# Shaping a minibinder against nucleoid-associated protein B7Y25_05155

The target is nucleoid-associated protein B7Y25_05155 from Pseudomonadota, or possibly one domain of it, and the binder is an 82-residue helical miniprotein. However plausible they look, all structures and binding effects described here are computed, not measured.

Target sequence: MQNFSKMMKEAQKLQSNMASIQEKVAQQTVEGSSGAGLVKILFNGKGDVLSISLDPSLLNPDEGDVLEDLLVAAFSDGKHKAEAMMADEMEKVMGGMKGLGGLSLPF

Starting binder: SSPFLDLLRRIYQLFRAALEGPDPEDLEAAYELLRELLMEMLRLAFSESDRESVIEFAEPMRREFQRAMRRREERRRRRRHS

The binder lays its first two helices against a methionine-rich surface. On helix 1, P3, F4 and L7 gather around target M90, R10 forms a salt bridge with target E10, and L14 covers target M7, E10 and A11. Helix 2 runs along the target's N-terminal helix, from binder D26 at target F4, through L37 at target L14, Q15 and M18, to L44 at target Q22. In the following loop, binder F46 rests against target K46, G47, A82, E83 and M86.

Each step applies a few swaps to the baseline, the best design so far. Swaps always refer to binder residues.

## 1. D26E and L44M

With D26E and L44M, the design scores above the starting baseline. Both helix 2 positions keep their partners: E26 lies against target F4, and M44 against target Q22, M86 and M90. Flexible methionine may fit among the target's own methionines more easily than branched leucine, though neither swap is tested alone. Nearby, the backbone of binder F46 gains a hydrogen bond to target K79. Both swaps carry forward.

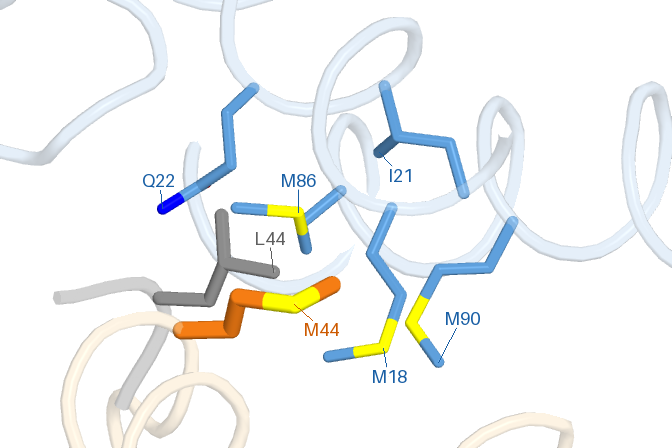
L44M beside target M18, I21, Q22, M86 and M90, with the old side chain gray, the new one orange and target residues blue. Here and below, any dashes link polar atoms that lie close in one sampled model; the text follows the consensus of the predictions, so the two can differ.

## 2. A17V and A30G

A17V and A30G together are predicted to be harmless, with no clear gain. On helix 1, valine turns a glancing contact with target M7 into a fuller one and reaches target N3 and L103. On helix 2, glycine gives up the methyl group that met the same methionine. Gain and loss may cancel, and the baseline stands.

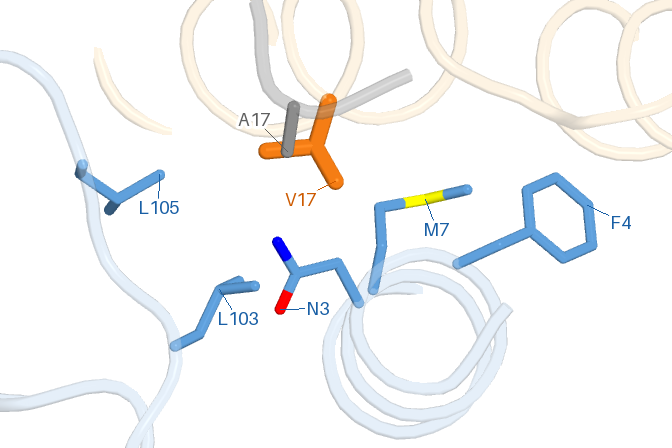
A17V with target N3, F4, M7, L103 and L105.

## 3. F4I, L8Q and D50S

The combination of F4I, L8Q and D50S is strongly disfavored by the calculation. No reliable bound arrangement emerges, so the new contacts cannot be read. Previously, binder F4 lay against target M90, L8 had no lasting partner, and D50 sat near the like-charged target E83. Losing the aromatic ring or making helix 1 more polar could outweigh any relief from repulsion. The swaps are dropped.

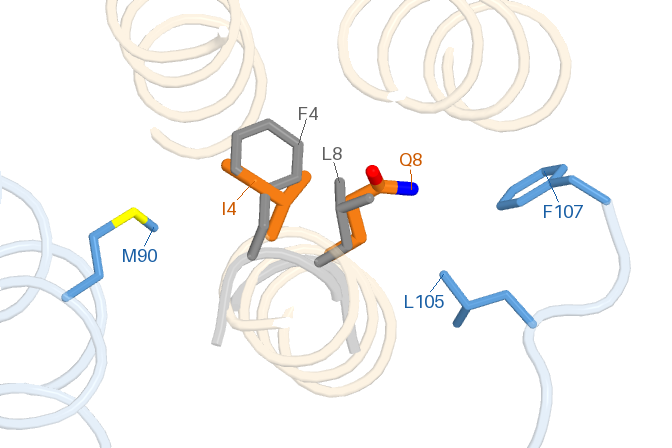
L8Q and F4I with target M90, L105 and F107.

## 4. R9N, A30G and F46M

R9N, A30G and F46M leave the design scoring about level with the baseline. Asparagine loses the arginine's faint contact with target L103 and L105, and glycine again loosens the contact with target M7. In the loop, M46 touches fewer residues than phenylalanine but retains target A82, E83 and M86, suggesting that this patch does not require a ring. Nothing is kept.

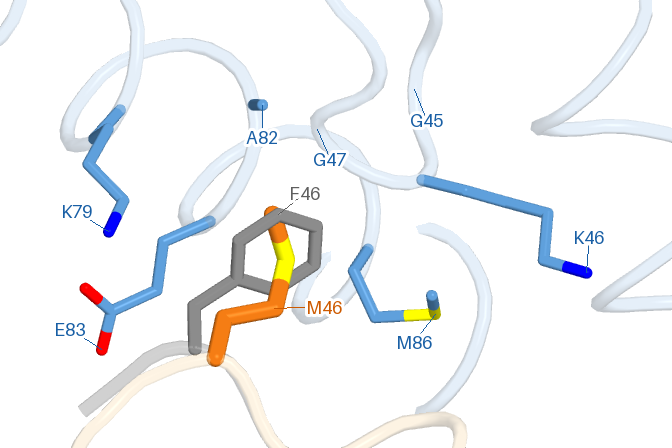
F46M among target G45, K46, G47, K79, A82, E83 and M86.

## 5. F4N, Y12H and E56R

Making F4N, Y12H and E56R is predicted to diminish binding. Small, polar N4 only grazes target M90, where phenylalanine offered a broad nonpolar face. On helix 3, R56 loses the glutamate's contact with target F107, while position 12 has no regular partner either way. Either loss could contribute, and the baseline is unchanged.

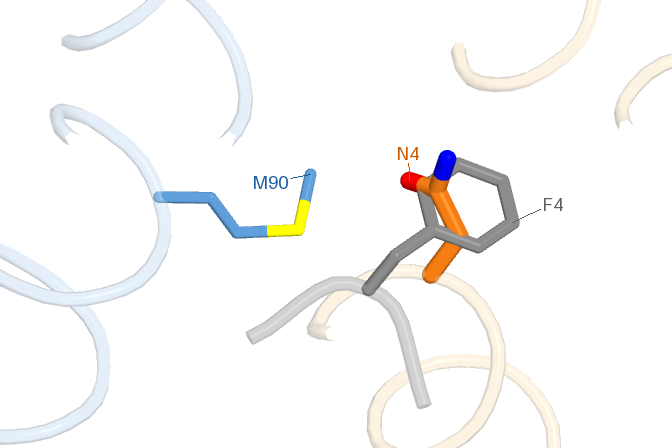
F4N next to target M90.

## 6. L7M, A17V and S47N

The set L7M, A17V and S47N is computed to be favorable. Binder M7 lets go of target L14 but stays among target M18, M90 and M94, linking two target helices, while binder I11 picks up target L14. V17 meets target N3, M7 and L105. In the loop, N47 reaches farther than serine and hydrogen-bonds to target E83. Each could contribute, although A17V brought no net gain alongside A30G. All three join the baseline.

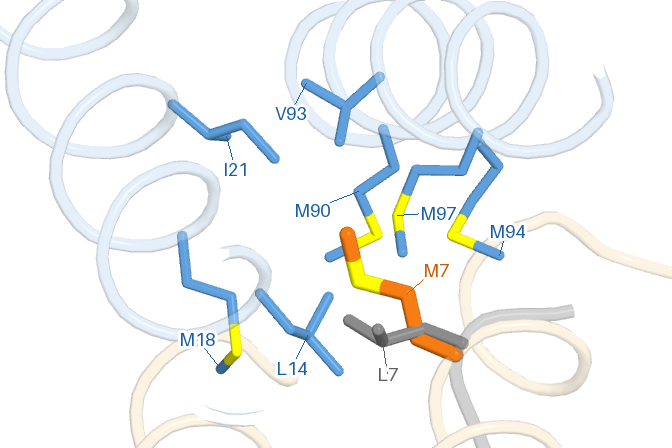
L7M amid target L14, M18, I21, M90, V93, M94 and M97.

## 7. P3T and I11A

P3T with I11A scores far below the baseline, and the model cannot place the binder with confidence. The proline had rested on target A87, M90 and E91, and the isoleucine on target L14. Both swaps reduce nonpolar surface on helix 1, and alanine may also leave a gap in the binder's own core. Neither is retained.

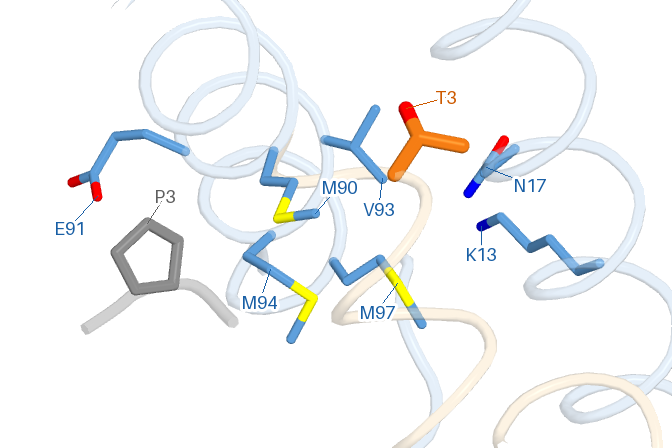
P3T, with the variant overlaid on the earlier design's pose, near target K13, N17, M90, E91, V93, M94 and M97.

## 8. E20M and A30V

E20M plus A30V is predicted to be harmful. M20 finds no partner, where glutamate had brushed target N3. V30 contacts target F4 instead of target M7, and binder L33 shifts from target M8 to Q12. A branched side chain may crowd the close approach of the helices at position 30. The baseline stays.

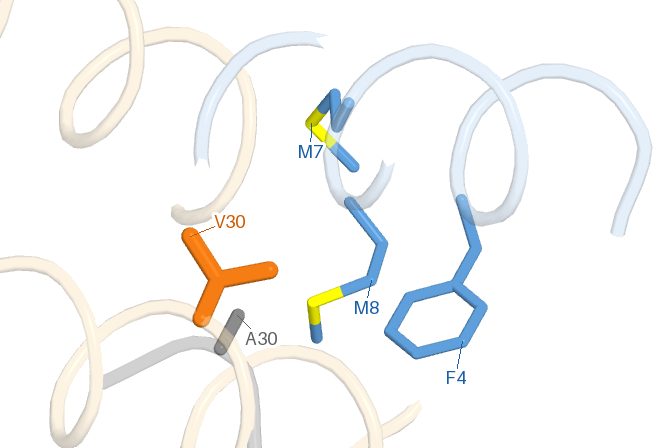
A30V beside target F4, M7 and M8.

## 9. F4V, Q13L and L34V

F4V, Q13L and L34V are jointly disfavored by the calculation. Valine at position 4 still reaches target M90, though with less surface to offer. L13 merely skims target L105 and F107, whereas glutamine sat against the latter, and V34 loses a marginal contact with target A11. Binder I11 also parts from target L14. These small losses may add up, and the set is discarded.

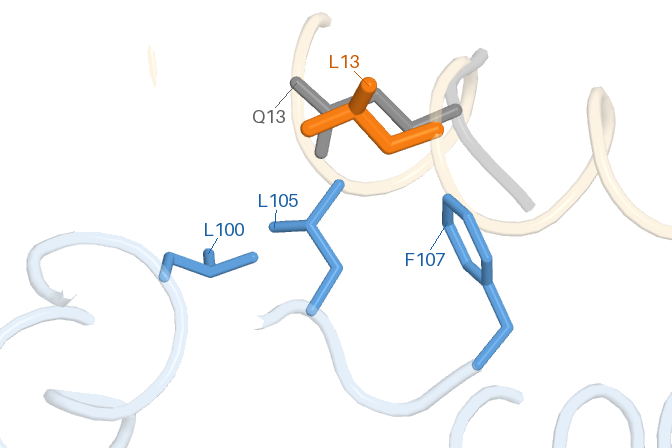
Q13L near target L100, L105 and F107.

## 10. F4L, E20K and E36N

The design carrying F4L, E20K and E36N scores below the baseline. Leucine makes only slight contact with target M90, while K20 and N36 lose weak contacts with target N3 and Q15, respectively. Replacements of binder F4 have now repeatedly accompanied a decline, which suggests that the ring matters, although other swaps always came along. Nothing carries forward.

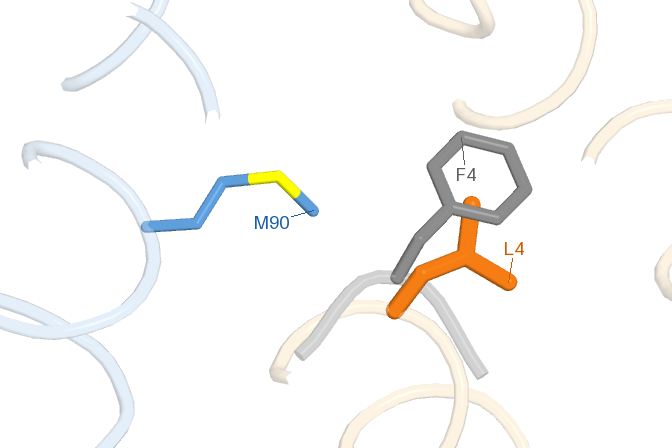
F4L beside target M90.

## 11. E40M and M41A

E40M and M41A are computed to be roughly neutral. M40 trades the glutamate's hydrogen bond with target Q22 for nonpolar contact with target A19, while staying against target M18. A41 largely withdraws from that methionine, and binder M44 gains target I21. The neighbors may compensate for the smaller side chain. The baseline holds.

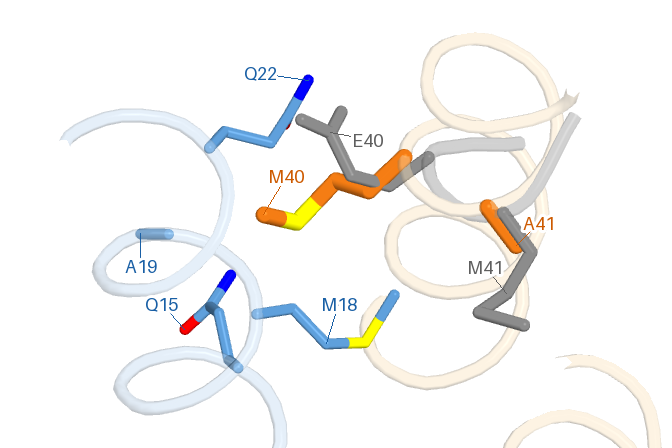
E40M and M41A with target Q15, M18, A19 and Q22.

## 12. E26L, A30L and E36D

Together, E26L, A30L and E36D are predicted to diminish binding sharply. The binder shifts on the target. L26 still meets target F4, but L30 contacts target M8 instead of M7, and binder L33 loses target M8. D36 no longer reaches target Q15. As with valine, extra bulk at position 30 plausibly disturbs the fit of helix 2. The swaps are set aside.

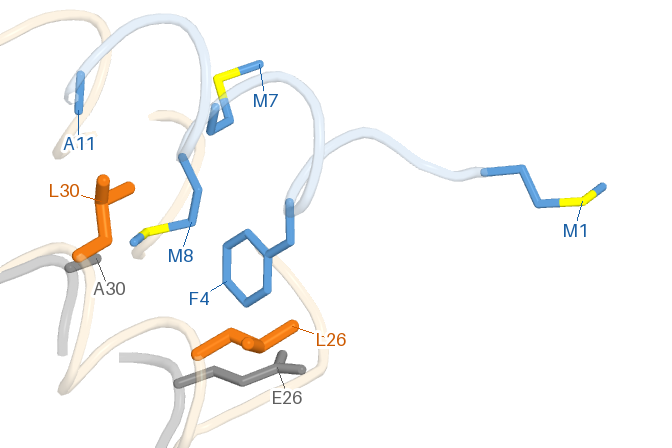
A30L and E26L with target M1, F4, M7, M8 and A11.

## 13. L14I and N47H

The pair L14I and N47H is computed to be unfavorable. I14 keeps target M7, E10 and A11, and H47 keeps the hydrogen bond to target E83 while also leaning against it. The contacts do not explain the decline, though isoleucine's branching near the backbone may suit helix 1 less well. The baseline remains.

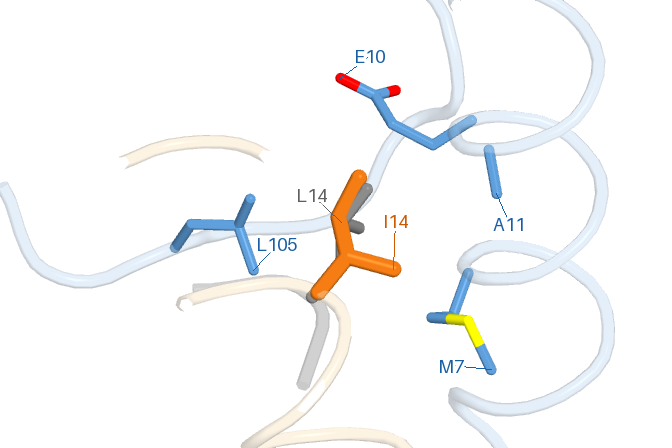
L14I with target M7, E10, A11 and L105.

## 14. P3L, E26D and E36D

P3L, E26D and E36D give a design that scores below the baseline. L3 exchanges target A87 for M94 while keeping target M90 and E91. D26 still touches target F4, but D36 falls short of target Q15. Binder A30 and L33 also lose target M7 and M8, respectively, so helix 2 may be seated less snugly. None of the swaps is kept.

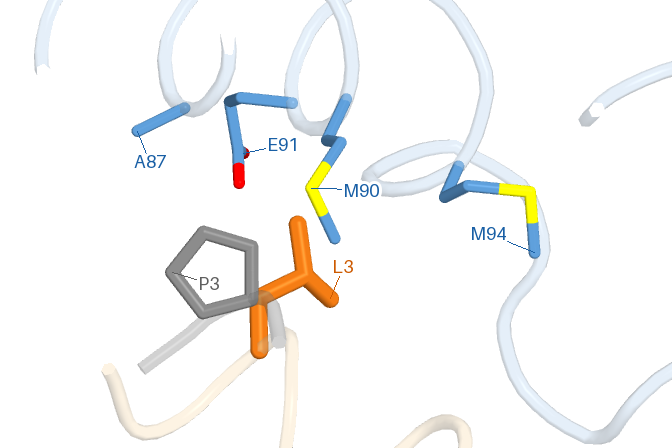
P3L beside target A87, M90, E91 and M94.

## 15. D6R, M41A and F46M

D6R, M41A and F46M are predicted to boost binding. On helix 1, aspartate had only skimmed target M94 and K98, whereas the longer, positive arginine forms a salt bridge with target E91. A41 retreats from target M18, and binder M44 again gains target I21. M46 keeps target K46, A82, E83 and M86, though the loop's hydrogen bonds to target K79 and E83 disappear.

M41A and F46M each appeared in neutral steps, making the salt bridge a plausible source of the gain, but D6R is never isolated. All three enter the baseline.

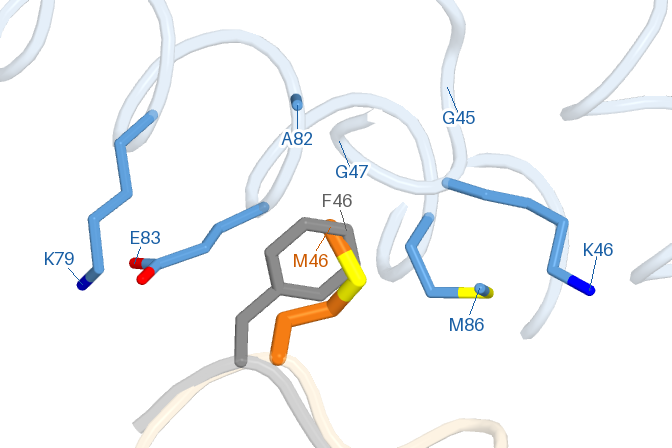
F46M surrounded by target G45, K46, G47, K79, A82, E83 and M86.

## 16. M7F, L37N and A41W

M7F, L37N and A41W are computed to be highly unfavorable. Binder F7 gains target L14 and Q15 but loses target M90, as does binder M44. Polar N37 abandons the leucine's broad contact with target A11, L14, Q15 and M18, keeping only a trace at Q15. W41 reaches target F107. The center of the interface appears to lose its fit, and the baseline is retained.

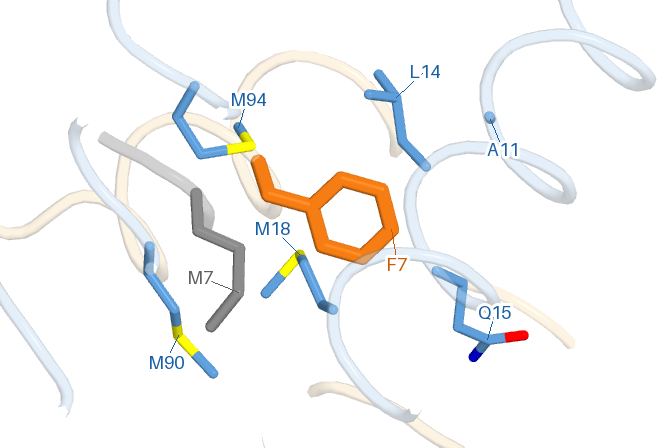
M7F among target A11, L14, Q15, M18, M90 and M94.

## 17. E26A, L37S and M46Q

The combination E26A, L37S and M46Q is predicted to be very harmful. The binder moves, and its M7 leaves target M90 and M94. A26 still touches target F4, but S37 offers only a hydrogen bond to target Q15, and Q46 has no lasting partner. Polar groups seem to be poor substitutes for these two nonpolar anchors. The swaps are dropped.

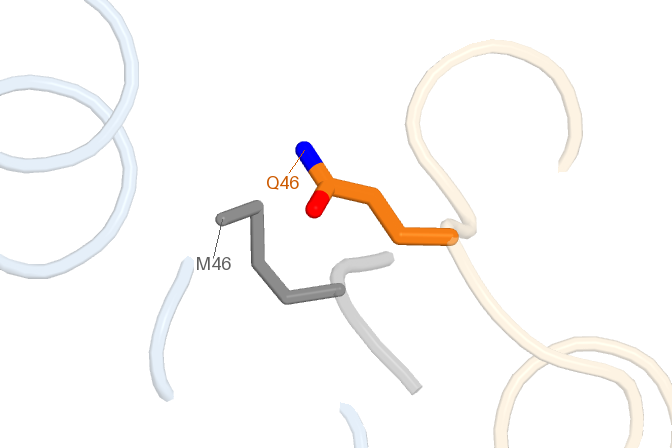
M46Q, with the old binder overlaid on the new pose and no target residue close enough to draw.

## 18. Q13S, R16Y and L33F

With Q13S, R16Y and L33F, the calculation shows no clear preference. S13 contacts target L100 instead of L105, and Y16 loses a faint contact with target P106. F33 keeps target M8 and A11 and adds target Q12 and Q15, but binder L37 loses target A11. The ring seems to fit without adding net benefit, so the baseline stays.

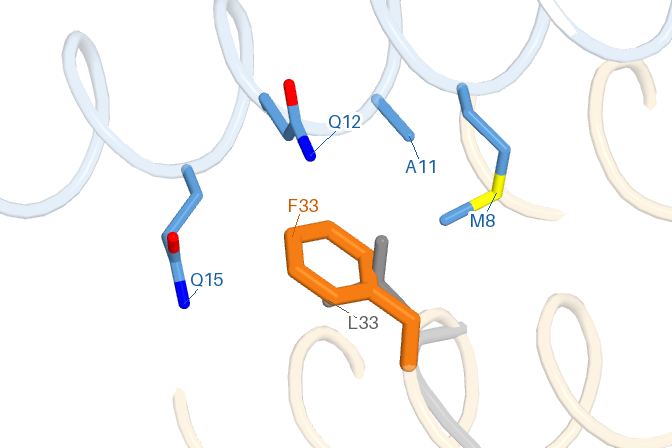
L33F with target M8, A11, Q12 and Q15.

## The resulting design

The best design comes from step 15 and carries D6R, L7M, A17V, D26E, M41A, L44M, F46M and S47N. It scores far above the start, and its interface is predicted with confidence.

Final binder: SSPFLRMLRRIYQLFRVALEGPDPEELEAAYELLRELLMEALRMAMNESDRESVIEFAEPMRREFQRAMRRREERRRRRRHS

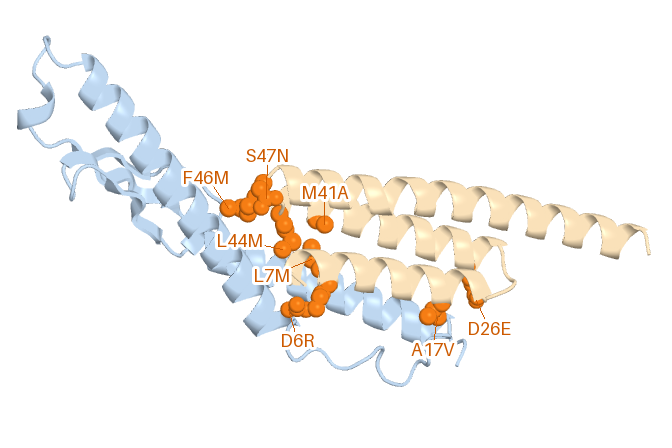
The whole final complex, with the target pale blue, the binder pale orange and side chains that differ from the start as orange spheres.

## What this target wants

The predictions favor a nonpolar, adaptable center. Binder M7 and M44 both reach target M18 and M90, L37 covers the stretch from target A11 to M18, and methionine or phenylalanine at position 46 covers target A82, E83 and M86. Binder P3 and F4 are best kept beside target M90, as is I11 on helix 1. Toward the target's N-terminus, binder L14, V17 and a small residue at position 30 surround target M7, with leucine or phenylalanine tolerated at position 33.

Around that center, the favored design pairs binder R6 with target E91 and binder R10 with target E10. Binder E40 hydrogen-bonds to target Q22, though that bond appears replaceable, and alanine suffices at position 41.

The calculations argue against polar residues at binder positions 37 and 46, bulk at 30, loss of the ring at 4, and paired aromatics at 7 and 41. Because the swaps came in groups, these preferences are inferences, most persuasive where several steps agree.